# Designing a nanobody against a DUF1902 domain-containing protein

Target, from Nitrobacteraceae: MSPLVIRVDYDEEAGVWVAQSDQIPLVTEADTFEILYRKMPDLIQDVLADNGDPRAGADVPFELITQSNAKPRFRVA

Starting nanobody, numbered sequentially: QVQLVETGGGLVQAGGSLRLSCAASGNISSISTMGWFRQAPGKQRELVAAILGSGKLVYADSVKGRFTISRDNTKGSVYLQMNSLKPEDTAVYYCAAYTDSGDIGTKSYWGRGTQVTVSS

Predicted complex (target, then binder):
């Protein structure tokens, strides 16, 4: 069974990590990646139960996936 | 506990507009994130728009430029202005709220939903 994919991006302007999934109705944020990771198990189970998903109450593997760009720096001359 | 009630759904012709409202009651001071999900028959609920506790706005790509989410923190209300509606926007729209204190015990709350039907 494939892990549940949670897409995670850091929002520089808001100063938070934002998590979303295309597979379950989940959207949240956290100040740090560690806090985001820790909250996922209970939040995932809660969302699955509230939506009648048959995976609720079973072990649900998940992965957090993030992407970024190595952007060139802007320097003041 | 948090209770959510959606209003503003209905039947509208393609190209039309609707404004959805969601009123939160109960322990609303614990709510950090509010938003809208929708579910068409035979599909899973999908994110439409959310306002995160930081003020960050999140929109599904399919609704960007057409839908605007807003929030009244003093009333515990969230709104979705839907313009340029298309038949594929037809769904039950659910209000969601998340208690997000940044630690263990984050919980989600859901309303009963409001039907939006867009006719061609």

All structures and binding effects here are computed estimates, untested by experiment.

## Round 1: Thr33 to Ser, Leu52 to Gln, Gly53 to Ser, Ser108 to Asn

Q: In the starting nanobody, our reference, Thr33 grazes target Val27 and Leu52 packs against target Val18 and Glu29. Gly53's backbone hydrogen-bonds to that glutamate, and Ser108 to target Asp46 and Asp50. Should I expect these mutations to change binding?

A: Yes, predicted binding is far worse, so the reference stays. No reliable pose emerges, but polar glutamine may suit the valine poorly.

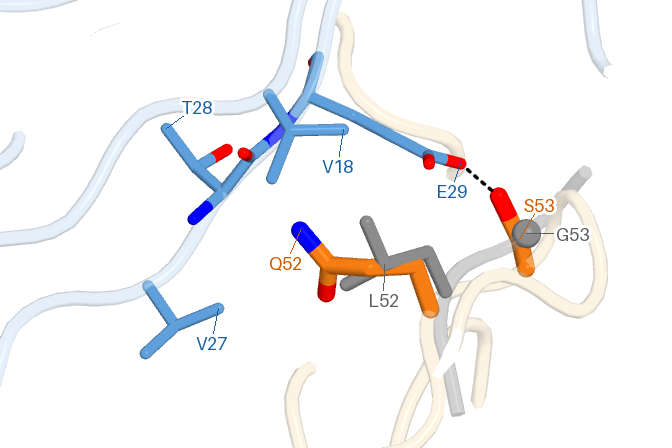
Leu52 to Gln and Gly53 to Ser (old gray, new orange) near target Val18, Val27 and Glu29 (blue). Only one of the repeated predictions is pictured each time, with dashes for its possible hydrogen bonds; only those that persist from model to model count as bonds in the text.

## Round 2: Gly53 to Ser, Ser54 to Gly

Q: Both binder residues, in CDR2, hydrogen-bond to target Glu29, and Ser54 also rests against target Val16. How does this variant's affinity compare?

A: It is predicted to fall short and is discarded. Its placement is uncertain, though glycine lacks the hydroxyl that probably helps hold Glu29.

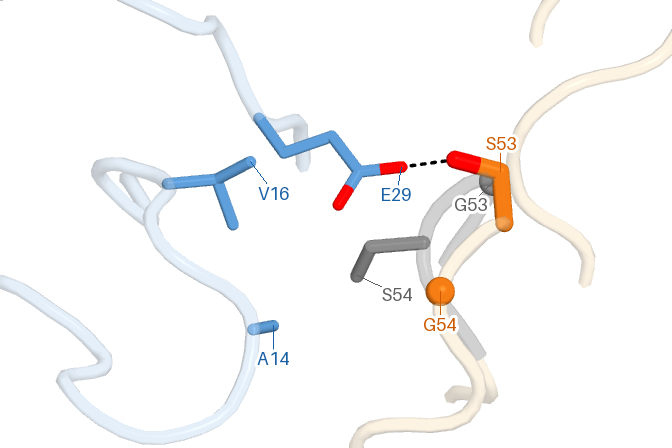
Ser54 to Gly and Gly53 to Ser near target Val16 and Glu29.

## Round 3: Ser54 to Leu, Tyr98 to Trp, Ser108 to Arg

Q: Binder Ser54 and Ser108 bond to target carboxylates. Tyr98, in CDR3, bonds to target Pro25's backbone and lies against target Val27 and Leu43. Would this variant hold more firmly?

A: No, less firmly in the model, so it is dropped. No dependable complex is found; the larger side chains may crowd the interface.

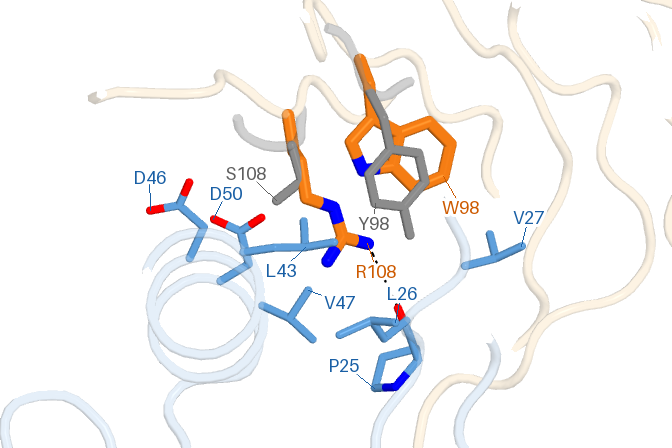
Ser108 to Arg and Tyr98 to Trp near target Pro25, Val27 and Asp50.

## Round 4: Tyr98 to Phe, Ile104 to Gly, Gly105 to Asn, Thr106 to Val

Q: In CDR3, Tyr98 bonds to target Pro25, Ile104 brushes target Asp42, Gly105 has no stable partner, and Thr106 meets target Lys39 and Leu43. Do these mutations hurt or help?

A: Neither: predicted binding is about the same, and the reference stays. Binder Val106 preserves threonine's packing, while Phe98 only skims the target, suggesting that tyrosine's hydroxyl is dispensable.

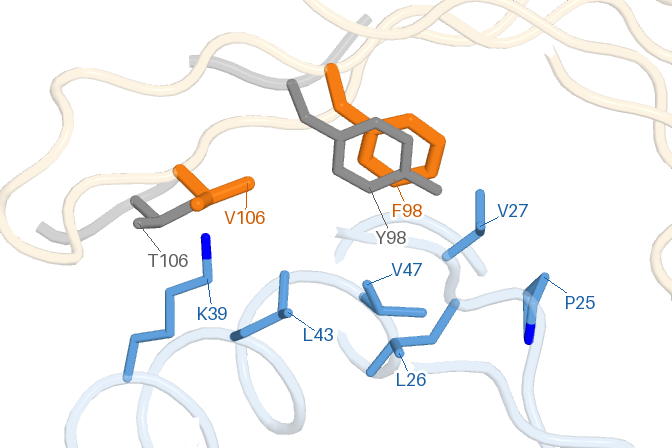
Tyr98 to Phe and Thr106 to Val near target Pro25, Lys39 and Leu43.

## Round 5: Thr33 to Ser, Ala50 to Pro, Asp100 to Phe, Gly102 to Thr

Q: Binder Thr33 and Ala50 graze target Val27, and Gly102 lacks a partner. Asp100 hydrogen-bonds to target Thr28 and pairs with target Lys39. Could you say whether this change is favourable?

A: It is computed to be unfavourable and is set aside. The pose is unresolved, but phenylalanine cannot replace aspartate's salt bridge, a plausible cost.

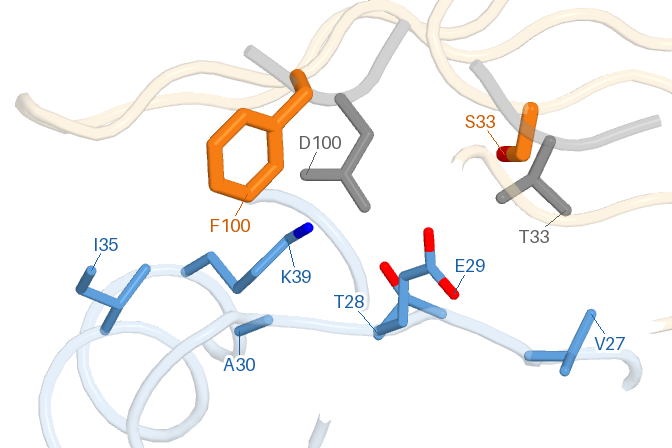
Asp100 to Phe and Thr33 to Ser near target Val27, Thr28 and Lys39.

## Round 6: Gly53 to Arg, Ser54 to Asn, Tyr98 to Leu, Lys107 to His

Q: Binder Gly53 and Ser54 hold target Glu29, Tyr98 covers target Val27 and Leu43, and Lys107 forms a salt bridge with target Asp46. Should I expect binding to stay intact?

A: No, it is predicted to be much worse, and the reference stands. Without a trustworthy pose, crowding in CDR2 and histidine's weaker charge are only possible explanations.

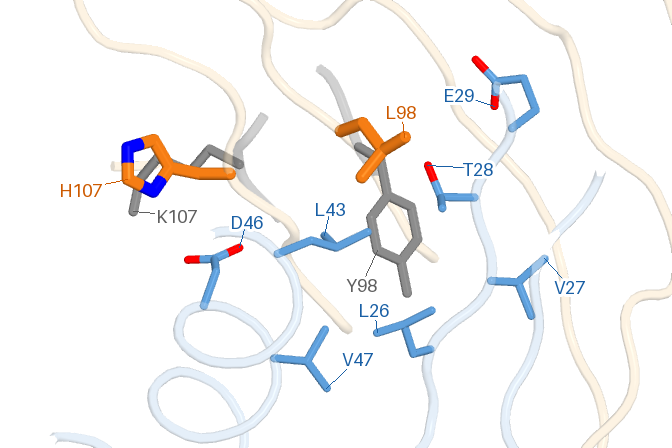
Tyr98 to Leu and Lys107 to His near target Val27, Leu43 and Asp46.

## Round 7: Leu52 to Ile, Asp100 to Gly, Lys107 to Arg, Ser108 to Lys

Q: Binder Leu52 contacts target Val18, Asp100 pairs with target Lys39, and Lys107 and Ser108 engage target Asp46. How does this variant compare with the reference?

A: Its computed affinity falls short, so it is dropped. Docking is inconclusive; extra positive charge near the target's aspartates may not repay losing the bonds of binder Asp100 and Ser108.

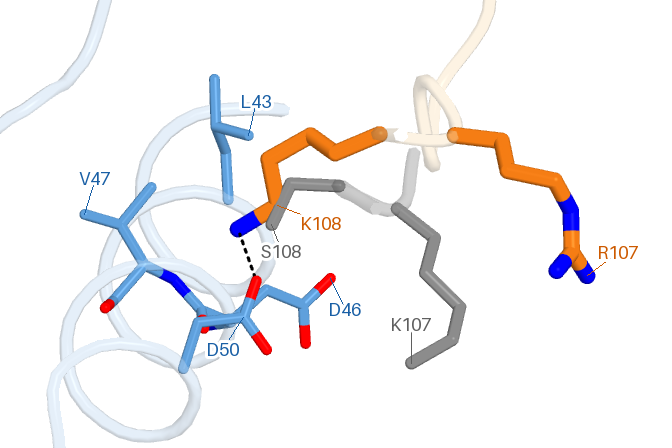
Ser108 to Lys and Lys107 to Arg near target Asp46 and Asp50.

## Round 8: Thr33 to Trp, Ser54 to Ile, Tyr98 to Val, Lys107 to Arg

Q: Binder Thr33 and Tyr98 touch target Val27, Ser54 bonds to target Glu29, and Lys107 pairs with target Asp46. Would these mutations tighten the grip?

A: No, the predicted grip is far weaker, and none is kept. No clear pose results, but isoleucine removes a hydrogen-bonding hydroxyl and tryptophan may be too bulky.

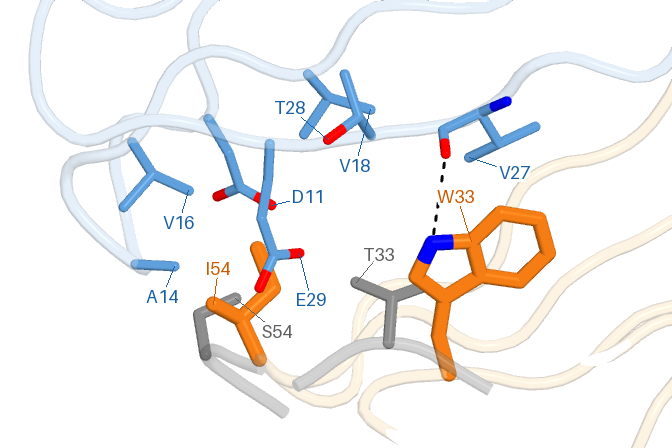
Ser54 to Ile and Thr33 to Trp near target Val16, Val27 and Glu29.

## Round 9: Ser32 to Asn, Lys56 to Pro

Q: Ser32, in CDR1, makes no lasting contact. Lys56, in CDR2, forms a salt bridge with target Asp11. Say whether this pair hurts or helps.

A: It helps predicted binding and becomes the reference. Binder Asn32 stays uninvolved, while Pro56 nestles against target Asp11, Ala14, Val16 and Val18. Its compact ring probably suits this largely nonpolar patch, though neither mutation is tested alone. Binder Gln44 also gains a hydrogen bond to target Asp53, while Tyr98 loses its bond to target Pro25.

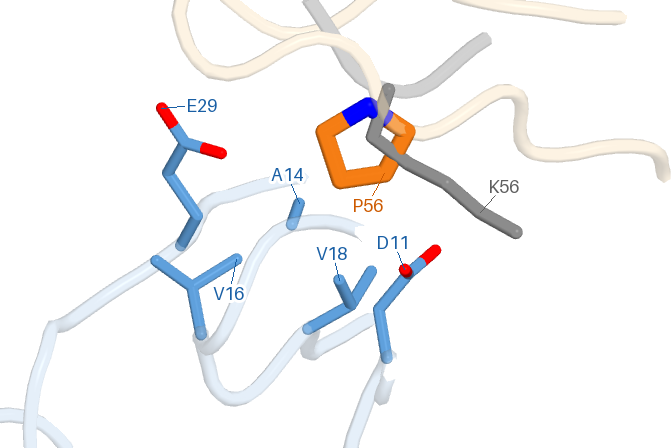
Lys56 to Pro near target Asp11, Ala14, Val16 and Val18.

## Round 10: Pro56 to Ile, Ser108 to Arg

Q: Binder Pro56 covers the target's Ala14, Val16 and Val18, and Ser108 now bonds only to target Asp50. Is replacing them favourable?

A: No, the prediction is unfavourable, so both stay. Binder Arg108 gains a salt bridge to Asp50, but Ile56 loses both valines. Proline's shape may matter beyond its hydrophobicity.

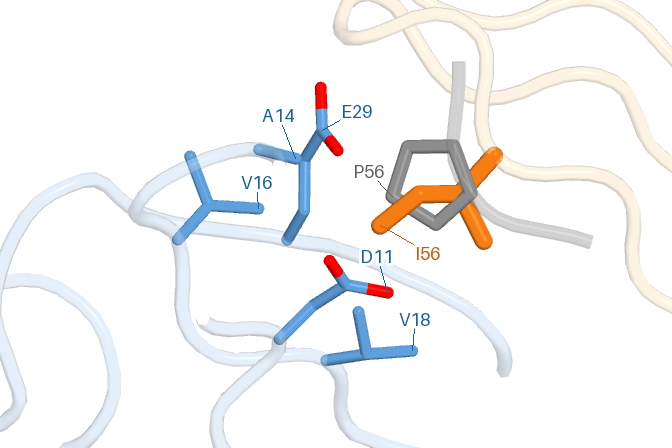
Pro56 to Ile near target Ala14, Val16 and Val18.

## Round 11: Leu52 to Gln, Tyr98 to Asn, Thr106 to Arg

Q: Binder Leu52 now spans target Val18, Val27, Thr28 and Glu29. Tyr98 grazes target Pro25, and Thr106 target Asp46. Should I expect binding to change?

A: Yes, for the worse in the model, so the reference remains. Binder Gln52 makes only glancing contact and Asn98 none that lasts. Arg106 pairs with Asp46 but approaches positively charged target Lys39. Lost packing and repulsion probably outweigh the new bridge.

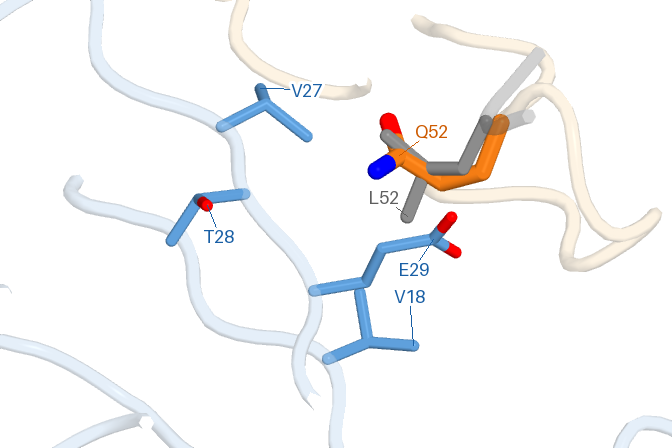
Leu52 to Gln near target Val18, Val27, Thr28 and Glu29.

## Round 12: Ser54 to Asp, Gly105 to Ala

Q: Binder Ser54 meets target Val16 and bonds to target Glu29 through backbone and side chain. Gly105 brushes target Asp46. How does this variant compare?

A: Its predicted affinity falls far short, and it is discarded. The pose shifts, binder Asp54 disengages, and Ala105 grazes target Asp42. Repulsion between the new aspartate and Glu29 is a likely cause.

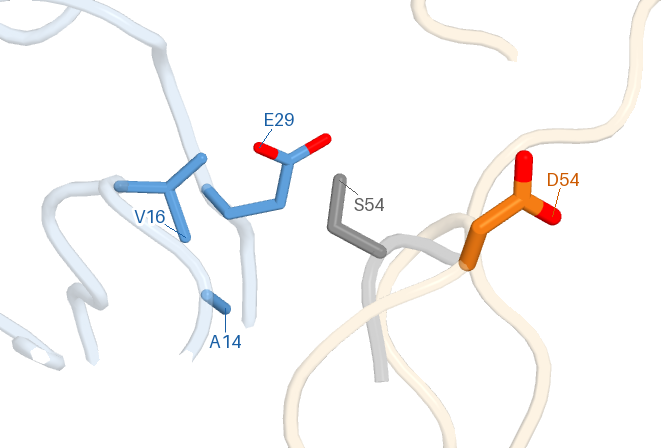
Ser54 to Asp near target Val16 and Glu29.

## Round 13: Ala50 to Tyr, Leu52 to Asn, Val58 to Tyr

Q: These CDR2 residues all press on target Val27, and Val58 also meets target Gln20. Would the variant hold more firmly?

A: No, far less firmly by prediction, so it is dropped. Its position cannot be pinned down. The tyrosines may overfill a snug site, while asparagine offers less nonpolar surface.

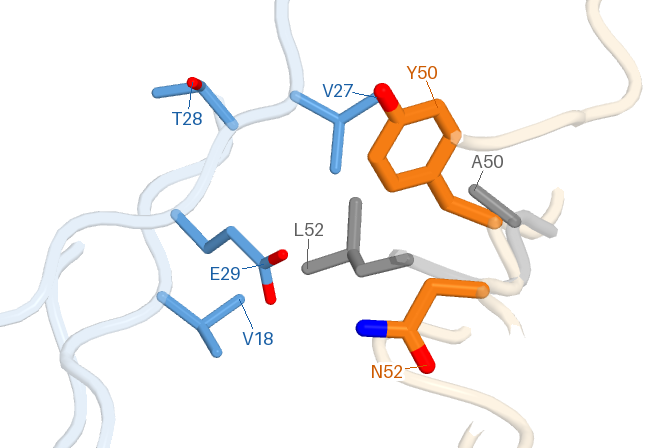
Leu52 to Asn and Ala50 to Tyr near target Val18 and Val27, with the variant overlaid on the reference pose.

## Round 14: Leu52 to Asp, Gly105 to Arg

Q: Binder Leu52 lies across the target's strands from Val18 to Glu29, and Gly105 skims target Asp46. Does this pair hurt or help?

A: It hurts predicted binding greatly and is not kept. No credible pose appears, but aspartate would probably sit badly among valines and beside a glutamate.

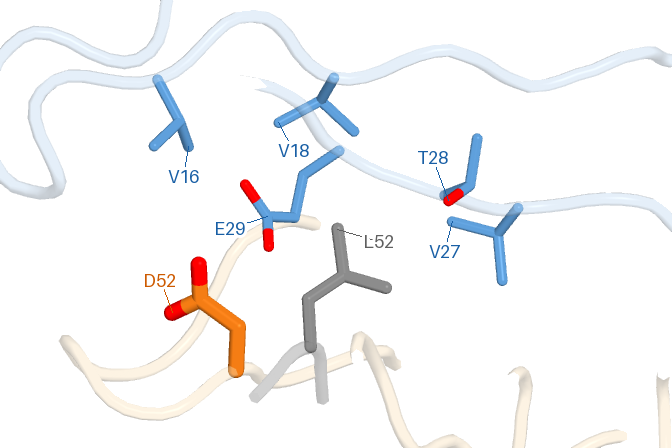
Leu52 to Asp near target Val18, Val27 and Glu29.

## Round 15: Thr99 to Asn, Asp103 to Glu, Gly105 to Ser, Thr106 to Leu

Q: In CDR3, Thr99 and Asp103 have no steady partners, while Gly105 and Thr106 brush target Asp46. Could you say whether these mutations are favourable?

A: They are predicted to be favourable, and this becomes the reference. Their own contacts hardly change and do not explain the gain. The effect may be indirect: binder Tyr59, Tyr98 and Asp100 gain hydrogen bonds to target Gln20, Val27 and Thr28, respectively.

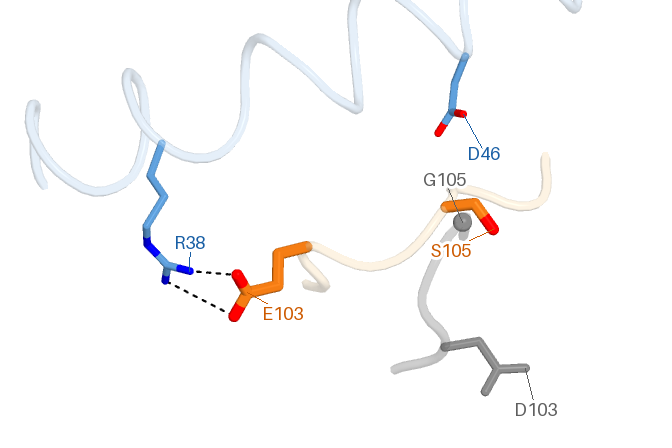
Asp103 to Glu and Gly105 to Ser near target Arg38 and Asp46, with the old binder overlaid on the new pose.

## Round 16: Gly53 to Ala, Tyr98 to Phe, Gly102 to Leu

Q: Binder Gly53's backbone bonds to target Glu29, Tyr98 bonds to target Val27's backbone, and Gly102 has no steady contact. Should I expect binding to change?

A: Yes, for the better in the model, and all are kept. Binder Ala53 and Phe98 give up those bonds, but Leu102 packs against Ile35 and Lys39 on a target helix. This nonpolar contact may drive the gain, perhaps aided by binder Asp100 no longer crowding like-charged Glu29.

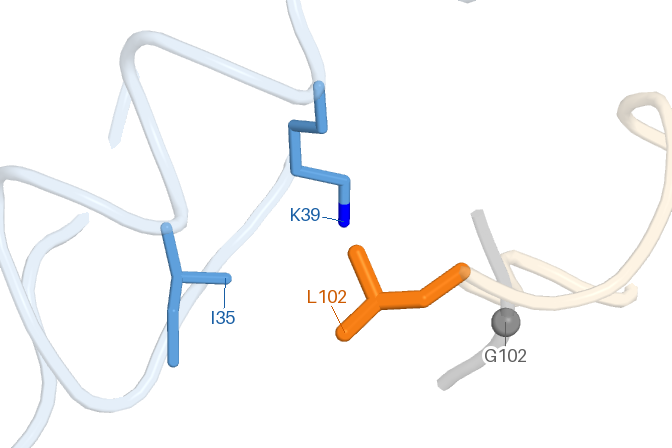
Gly102 to Leu near target Ile35 and Lys39.

## The resulting design

The best design combines rounds 9, 15 and 16. It has a confidently modelled interface and is predicted to bind far better than the start.

Final nanobody: QVQLVETGGGLVQAGGSLRLSCAASGNISSINTMGWFRQAPGKQRELVAAILASGPLVYADSVKGRFTISRDNTKGSVYLQMNSLKPEDTAVYYCAAFNDSLEISLKSYWGRGTQVTVSS

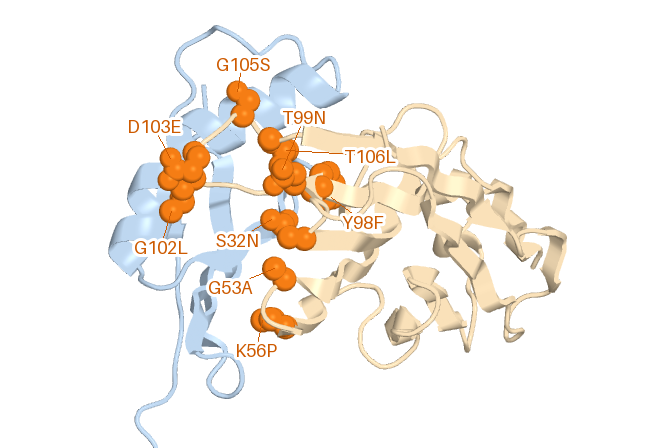
The final complex, with target pale blue, binder pale orange and mutated side chains as orange spheres.

## What this target wants

The predictions favour close nonpolar packing over the target's Val16, Val18 and Val27, supplied by binder Leu47, Ala50, Leu52, Pro56 and Val58. Binder Leu102 and Leu106 extend that packing to target Ile35, Lys39 and Leu43.

They also favour small polar partners: binder Ser54 for target Glu29, Asp100 for target Thr28 and Lys39, and Ser108 for target Asp50. The framework adds support, with Gln44, Arg45, Asp61 and Trp110 meeting target Asp53, Asn51, Arg7 and Asp50, respectively. Binder position 53 appears to need a very small residue, and 98 tolerates phenylalanine or tyrosine.

The models argue against polar residues at binder position 52, replacing Ser54, especially with an acid, and adding long cations at 106 or 108. Because mutations always come in groups, each preference remains an inference.